The target is a putative HTH-type transcriptional activator, HxlR, from Streptococcus sobrinus, or possibly one domain of that protein.

Target sequence: MVENSCPVKLTLSLISSKWKVLIIHELLSGKKRYGQLERTLSPITKKVLSENLRELETGSLIGRTVYPTKPVKVEYYLTDLGFSLEPILNAMSDWGEAYKRINEG

The site is mostly helical, taking in target L28 and S29 and a stretch from D80 to D94. Along that stretch, nonpolar residues such as F83 and P87 lie among the acidic D80, E86 and D94. The binder is a 90-residue minibinder that meets this surface with helices 1 and 4.

Starting binder: SERALRIIRGLKVNIRMFAESGQLSEKDAKKYLKQIDKLVEKFEKAGGKDEEKLVKAIIKIVKKLIKVALSPFAKLIYNQYIRMLEALLQ

Predicted complex (target, then binder):
């Protein structure tokens, strides 16, 4: 990866999809199967979900565990790095709430 | 208890990252990571009993991290951790 971009731009590239933030938020409560994520994030398509999961995995924010059961069970989870984003997301939410009050008041 | 441990896992990453970026001294990072690990180990050896005691002890450590943090950004992040941990005591 070329490291000539500003650090804020790097962070955005890791989470710059509404689906990525929603997936991270879902995994804050624990590991989830693909079908659980698909149902919770409806109307997300399988194509979009798979692409966002792959990108989050490439960024080391999530991992997956494949269990050799019948049928095969795949679970997604936040890595320690993924969990370290939570206070940042909370600060963004705080700012968004303040913005909403100013613009709706 | 699962929620507390997940918060602590992320906290440990933030401590390491801030040490790497000079926002927390390496000495303080090493000291507080050891204290956190010891508290978690005790909690797990006790079978996960008394999560409130663990959370309160971790909050005390995070308050010390706020005092020794070398940047306003690290202080901001540690204050968010205080809020997240205090929410578990409600």
């Amino acid at each position: 990866m070329v490291e000539n971009s500003c650090p804020v731009k790097l962070t955005l590239s890791l989470i710059s999809s509404k689906w990525k933030v929603l997936i991270i938020h879902e995994l804050l409560s624990g590991k989830k199967r693909y079908g659980q994520l698909e149902r919770t994030l409806s109307p997300i398509t399988k194509k979009v979900l798979s692409e966002n999961l792959r990108e989050l995995e490439t960024g080391s924010l999530i991992g997956r565990t494949v269990y050799p059961t019948k049928p095969v069970k795949v679970e997604y989870y936040l890595t320690d790095l993924g969990f370290s984003l939570e206070p940042i997301l909370n600060a963004m939410s705080d700012w968004g709430e303040a913005y909403k009050r100013i613009n709706e008041g | 208890s699962e929620r507390a441990l997940r918060i602590i896992r992320g906290l440990k990453v933030n401590i390491r990252m801030f040490a790497e970026s000079g926002q927390l001294s390496e000495k303080d990072a090493k000291k507080y990571l050891k204290q956190i690990d010891k508290l978690v180990e005790k909690f797990e050896k006790a079978g996960g009993k008394d999560e409130e005691k663990l959370v309160k002890a971790i909050i005390k450590i995070v308050k010390k991290l706020i005092k020794v943090a070398l940047s306003p950004f690290a202080k901001l992040i540690y204050n968010q951790y205080i809020r997240m941990l205090e929410a578990l005591l409600q």

All structures and binding outcomes here are predictions from modeling, with nothing measured. Each design makes replacements in the incumbent, the best binder so far, and is compared with it.

## Design 1: Q23K

Q: Binder Q23 sits in a loop and has no steady contact with the target. What does Q23K do?

A: It is predicted to be harmless, and the incumbent stays. The lysine makes no lasting contact either, so its charge probably has no partner within reach.

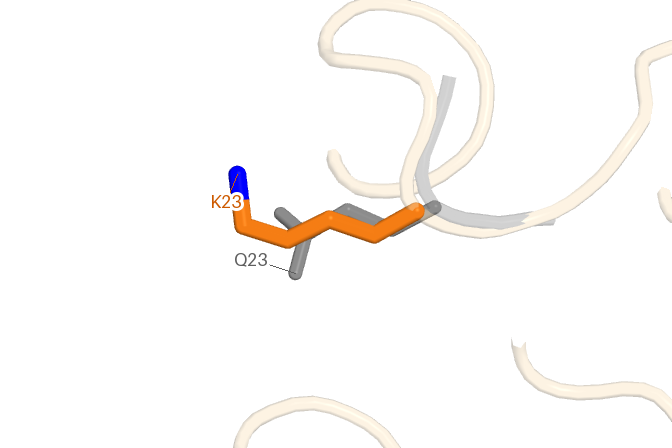
Q23K, with no target residue near enough to draw; close-ups show old side chains in gray, new ones in orange and target residues in blue. Here and below, any dashes link polar atoms that lie close in one sampled model; the text goes by what most predictions agree on, which may be fewer bonds.

## Design 2: Y81H

Q: On helix 4, binder Y81 rests against target P87. How does Y81H fare?

A: The predicted effect is neutral, so tyrosine is kept. Histidine also lies against P87, and binder N14 picks up packing with target S84. A smaller ring seems sufficient for this contact.

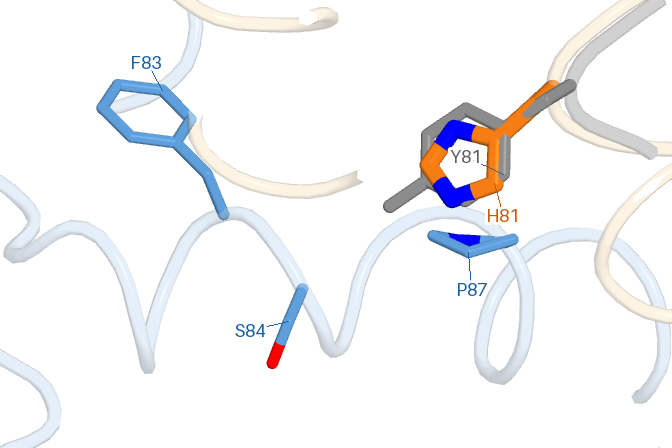
Y81H beside target F83, S84 and P87.

## Design 3: R6L

Q: Binder R6, on helix 1, hydrogen bonds to the backbone of target L28 and S29 and lies against S29 and F83. What happens with R6L?

A: Predicted binding is about the same, and arginine remains. Leucine loses the hydrogen bonds and keeps only the packing on F83, which suggests that the nonpolar contact is the useful part.

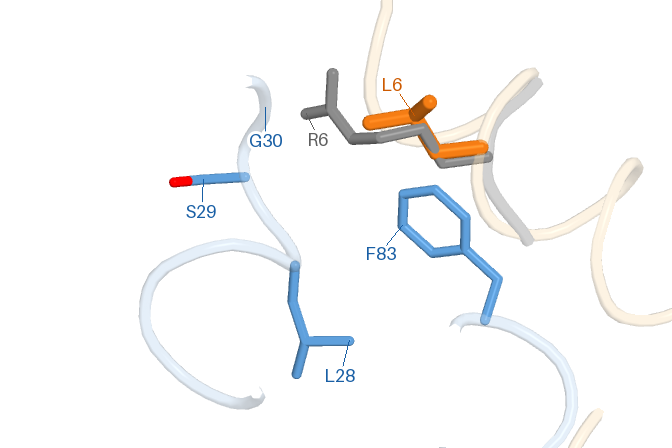
R6L with target L28, S29, G30 and F83.

## Design 4: R6F + G10A + Q80I

Q: Besides changing binder R6, this design alters G10, which grazes target D80, F83 and S84, and Q80, which touches target P87 and hydrogen bonds to D94. What comes of R6F + G10A + Q80I?

A: The combination is computed to be unfavorable and is dropped. The model finds no reliable binding pose. Alanine may crowd a close approach between helices, and isoleucine cannot hydrogen bond to D94, but no single replacement can be blamed.

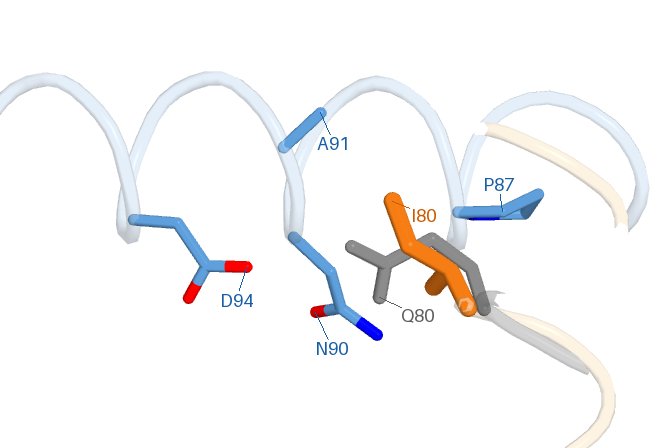
Q80I near target P87, N90, A91 and D94.

## Design 5: R9T + V13R + R83L

Q: Binder R9 forms a salt bridge with target D80 and packs against D80 and F83. Binder V13 nestles against target D80, L81 and S84, while binder R83 pairs with target D94. How does R9T + V13R + R83L compare?

A: The predicted effect is strongly negative, and the incumbent stands. No dependable pose emerges. Removing salt bridge partners on both helices while putting a long, charged side chain in valine's place offers several possible causes.

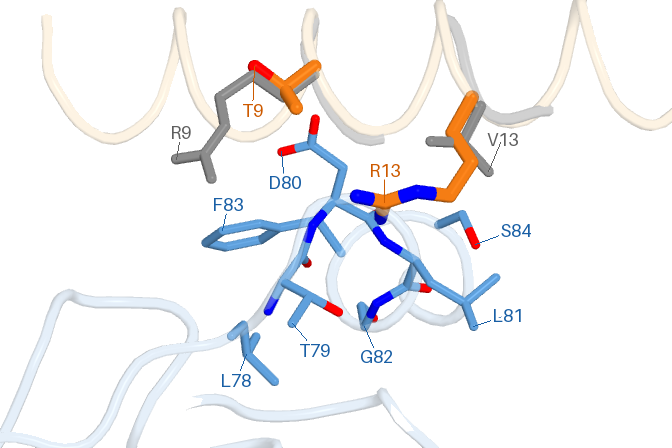
V13R and R9T, laid onto the earlier design's pose, near target D80, L81, F83 and S84.

## Design 6: Q80Y

Q: Binder Q80 touches target P87 and hydrogen bonds to D94. What does Q80Y alone do?

A: It is predicted to be helpful, and this design becomes the incumbent. Tyrosine retains a hydrogen bond to D94 and packs along target P87, N90, A91 and D94. Its broad ring probably covers the helix surface better than glutamine, while its hydroxyl suits the acidic neighbor.

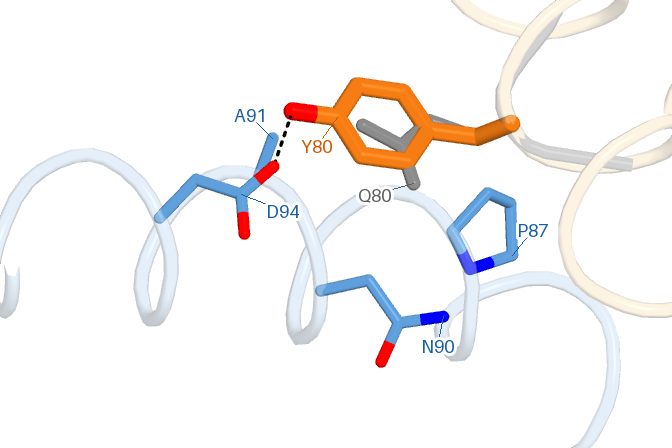
Q80Y against target P87, N90, A91 and D94.

## Design 7: R6Y

Q: In the new incumbent, binder R6 hydrogen bonds to the backbone of target S29 and leans on F83. What is the effect of R6Y?

A: The replacement is computed to be favorable and is carried forward. Tyrosine gives up the hydrogen bond but packs against both target F83 and the loop residue G30. Since leucine merely matched arginine, the gain may come from a flat ring that reaches across to the glycine.

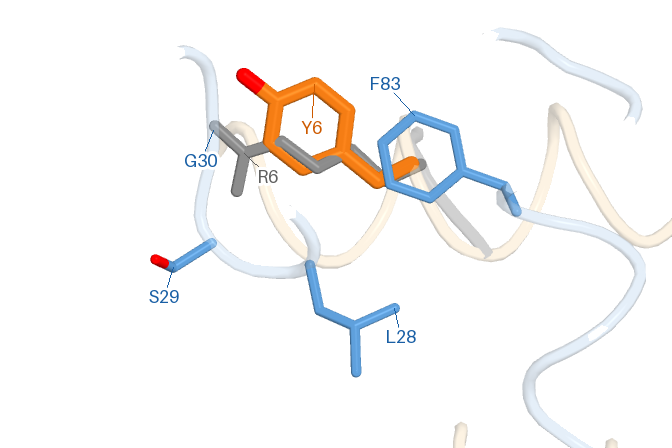
R6Y among target L28, S29, G30 and F83.

## Design 8: A4P + I58M + R83K

Q: Binder A4 on helix 1 and I58 on helix 3 have no steady target contacts, while binder R83 makes a salt bridge with target D94. What follows from A4P + I58M + R83K?

A: The predicted effect is positive, and all three replacements enter the incumbent. Lysine preserves the salt bridge, and neither P4 nor M58 settles against the target. The contacts do not explain the gain, and no replacement can take individual credit.

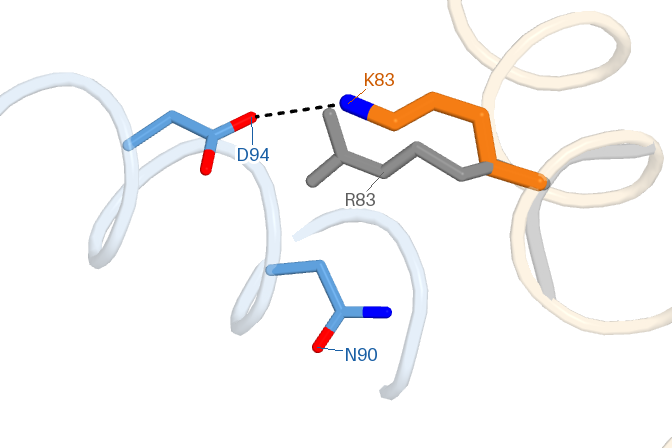
R83K with target N90 and D94.

## Design 9: R3K + G10M + N14M

Q: On helix 1, binder R3 pairs with target E86, G10 lightly brushes target D80, F83 and S84, and N14 hydrogen bonds to the backbone of target S84. How does R3K + G10M + N14M turn out?

A: It is predicted to be very harmful and is set aside. The model cannot place the binder with confidence. Methionine may be too bulky for the space at position 10, and at 14 it cannot reproduce asparagine's hydrogen bond. The shorter reach of lysine could also contribute.

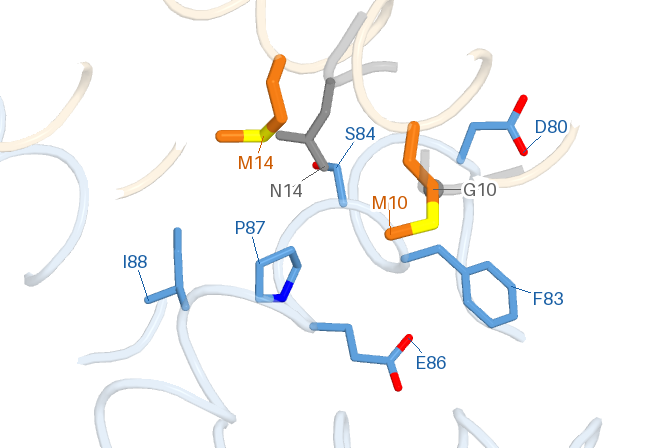
G10M and N14M near target D80, F83, S84, E86, P87 and I88.

## Design 10: E2D

Q: Binder E2, at the start of helix 1, makes no lasting contact with the target. Does E2D matter?

A: It is computed to be neutral, leaving the incumbent in place. Aspartate carries the same charge and also stays clear of the target, so the interface probably sees little difference.

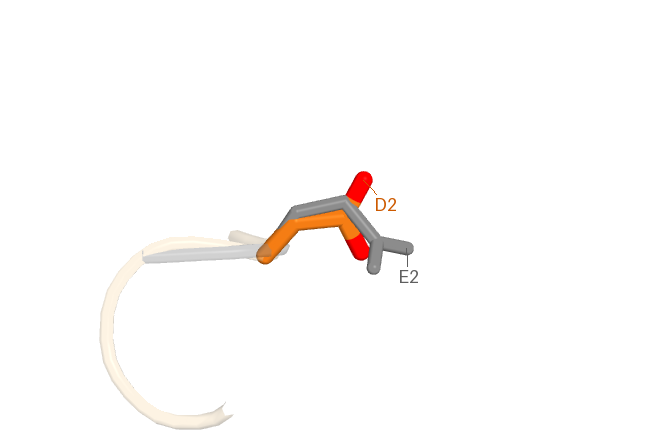
E2D, with no target residue close enough to be shown.

## Design 11: Y6R + M58I + Y80Q

Q: Binder Y6 lies against target G30 and F83, M58 has no steady target contact, and Y80 runs from target P87 to D94, hydrogen bonding to the latter. What happens when Y6R + M58I + Y80Q restores the starting residues?

A: The reversal is computed to be unfavorable and is not kept. Arginine regains its hydrogen bond to the target S29 backbone and packs on S29 and F83, without G30. Glutamine touches target P87, N90 and A91 and still bonds to D94. Much of the same surface is contacted, so the rings may simply fit it better. That agrees with their individual gains, though the role of position 58 is unresolved.

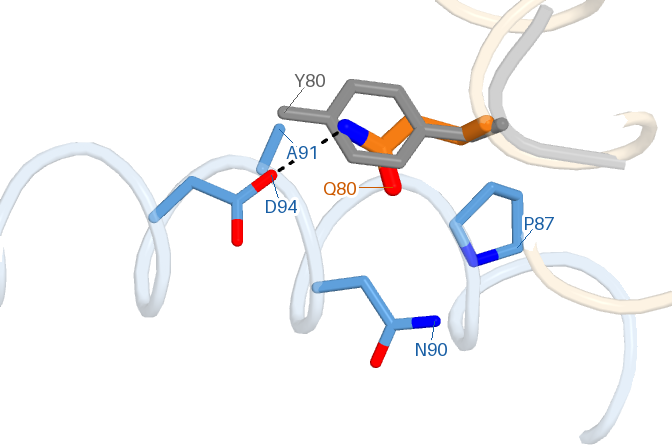
Y80Q beside target P87, N90, A91 and D94.

## Design 12: F43Y

Q: Binder F43 belongs to helix 2 and does not steadily touch the target. What does F43Y bring?

A: The added hydroxyl is predicted to be harmless, and phenylalanine is retained. Y43 finds no target partner, as might be expected on a helix outside the interface.

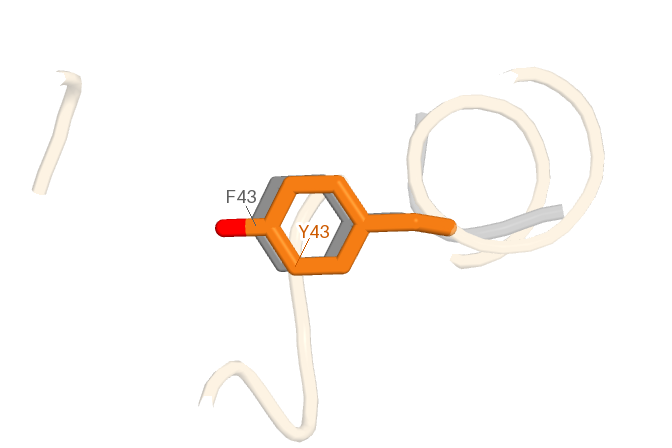
F43Y, too far from the target for any of its residues to be drawn.

## Design 13: I7S + Y81V + M84F

Q: Binder I7 has no steady target contact, binder Y81 rests on target P87, and binder M84 packs against target E86 and P87. What is the outcome of I7S + Y81V + M84F?

A: The predicted effect is negative, so none is adopted. Valine still touches P87, but serine and phenylalanine only skim E86. New packing of binder N14 on target S84 and binder I77 on target I88 does not compensate. The rigid phenylalanine may fit less well than flexible methionine, although shrinking the other two side chains could matter too.

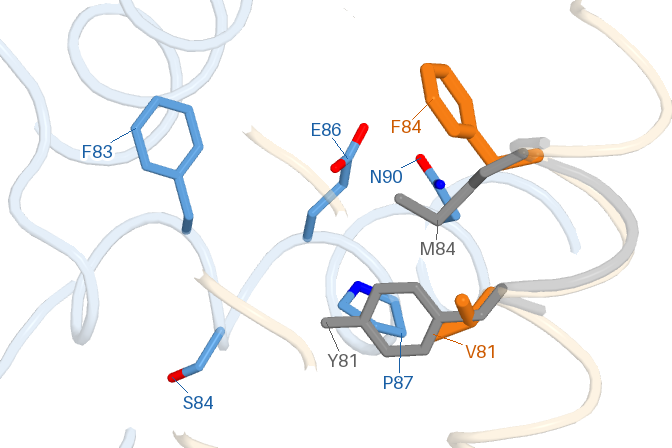
M84F and Y81V with target F83, S84, E86, P87 and N90.

## Design 14: R9K

Q: Binder R9 lies along target D80 and F83 and forms a salt bridge with D80. What about R9K?

A: Predicted binding is essentially unchanged, and arginine stays. Lysine reproduces both the packing and the salt bridge. A positive charge at the end of a long carbon chain appears to serve here in either form.

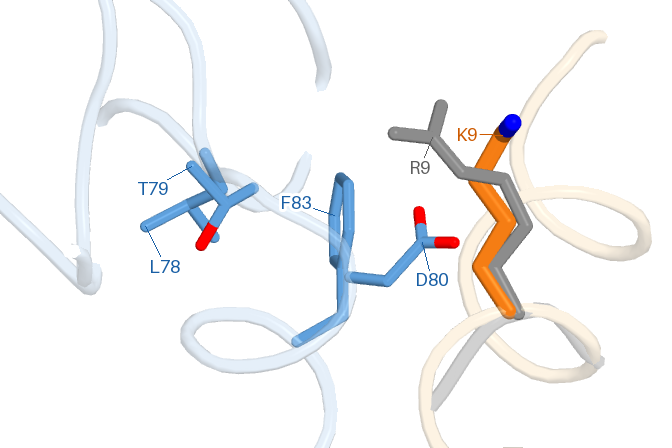
R9K near target L78, T79, D80 and F83.

## Design 15: G10A + I77Y + Y80E

Q: Binder G10 sits just against target D80, F83 and S84, binder I77 packs on target P87, and binder Y80 covers the surface from P87 to its hydrogen bond partner D94. Where does G10A + I77Y + Y80E lead?

A: It is computed to be highly unfavorable and is discarded. No trustworthy pose is found. Glutamate removes the ring and would bring negative charge near D94, while the other replacements add bulk. Every design that enlarges G10 has lost a confident pose, but always with other changes present.

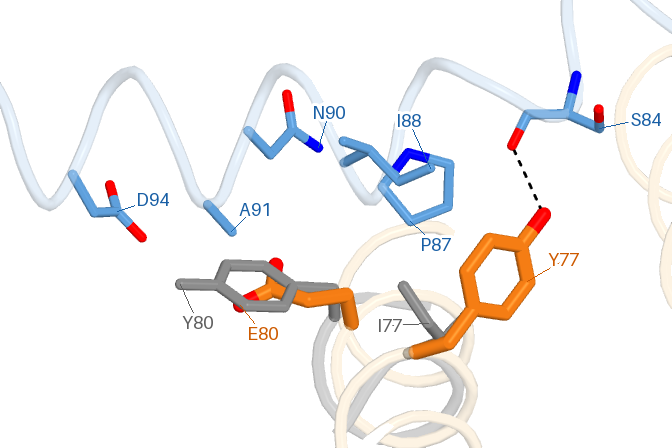
Y80E and I77Y around target S84, P87, I88, N90, A91 and D94.

## Design 16: Y6R + M17L + Y80S

Q: Binder Y6 contacts target G30 and F83, binder M17 grazes target L81, and binder Y80 spans target P87, N90, A91 and D94. How does Y6R + M17L + Y80S do?

A: The set is predicted to be harmful, and the incumbent holds. Arginine bonds to the target S29 backbone and keeps F83 but loses G30, and leucine has no steady contact. Serine touches P87 and hydrogen bonds to N90 instead of D94. Lost aromatic packing is a likely cause, though the replacements are not separated.

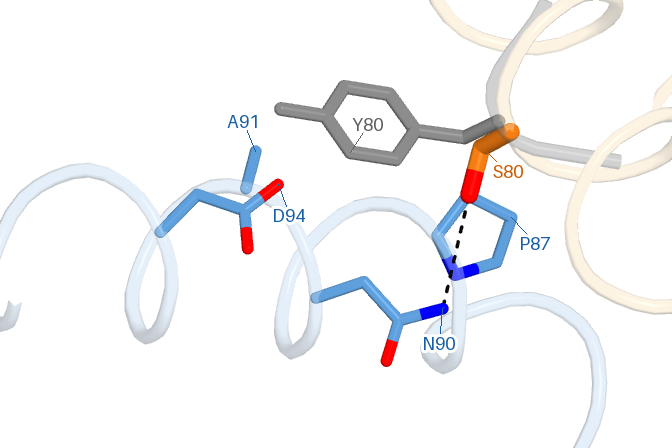
Y80S next to target P87, N90, A91 and D94.

## Design 17: R3Y

Q: Binder R3 makes a salt bridge with target E86. What does R3Y do to the design?

A: The predicted effect is negative, and arginine is kept. Tyrosine hydrogen bonds to E86, but a neutral donor is probably a weaker partner for that carboxylate than a positive side chain.

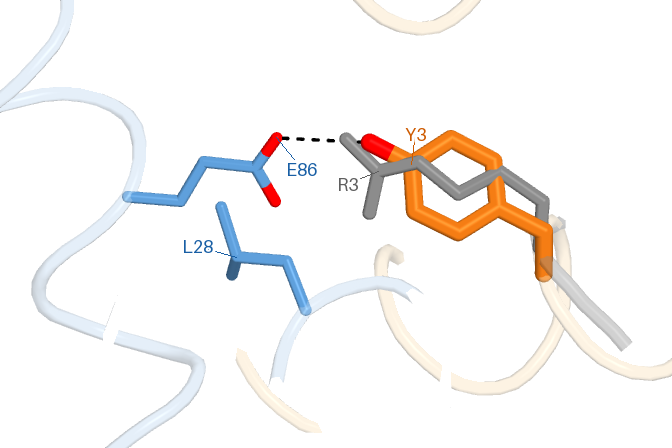
R3Y with target L28 and E86.

## Design 18: R3A

Q: With binder R3 still paired to target E86, what is the result of R3A?

A: It is computed to be unfavorable and is left out. Alanine makes no steady target contact. Together with the tyrosine result, this suggests that the salt bridge itself is valuable.

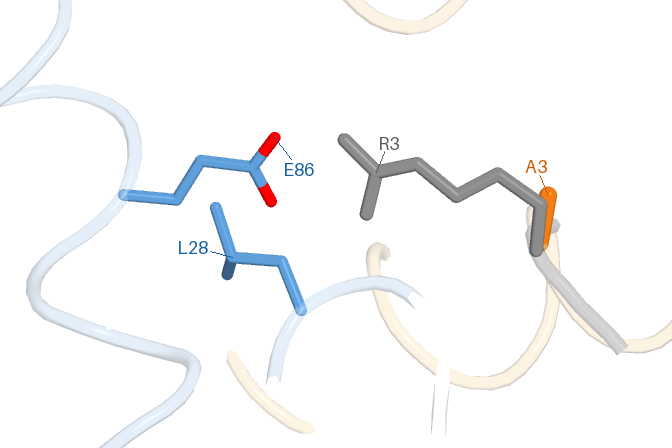
R3A with target L28 and E86.

## The final design

The best binder is design 8, which carries A4P + R6Y + I58M + Q80Y + R83K. It is predicted to bind far better than the start, with a confidently modeled interface.

Final binder: SERPLYIIRGLKVNIRMFAESGQLSEKDAKKYLKQIDKLVEKFEKAGGKDEEKLVKAMIKIVKKLIKVALSPFAKLIYNYYIKMLEALLQ

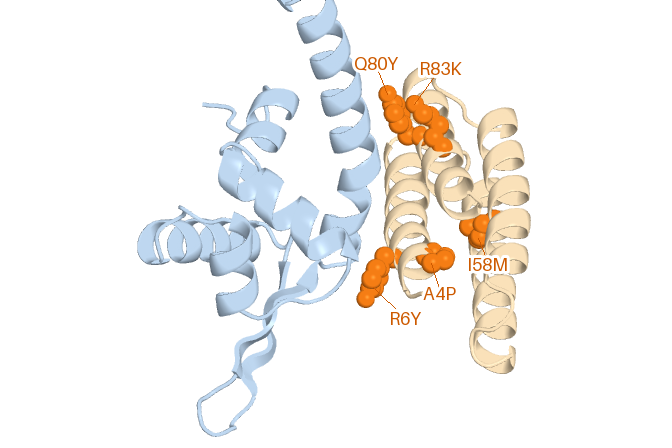
The final complex, with the target in pale blue, the binder in pale orange and side chains that differ from the start as orange spheres.

## What this target wants

The predictions favor tyrosine at binder positions 6 and 80, each supported by a single replacement. Y6 covers target G30 and F83, while Y80 lies along target P87, N90, A91 and D94 and hydrogen bonds to D94.

They also favor positive side chains opposite the target's acids: binder position 3 for E86, 9 for D80 and 83 for D94. The evidence is clearest at 3, where arginine outperforms both tyrosine and alanine. Arginine and lysine do about equally well at 9, and both form the salt bridge at 83.

Between these, the modeled interface rests on binder V13 against target D80, L81 and S84, binder N14 bonding to the target S84 backbone, and binder I77, Y81 and M84 around target P87. Histidine can stand in at 81. Replacements at binder 2, 23 and 43, away from the target, make little predicted difference.

The predictions argue against removing the charge at binder 3 or giving up the tyrosines at 6 and 80. More tentatively, because these changes appear only in combinations, they favor keeping glycine at 10 and methionine at 84, and avoiding a bulky charged residue at 13 or an acid at 80.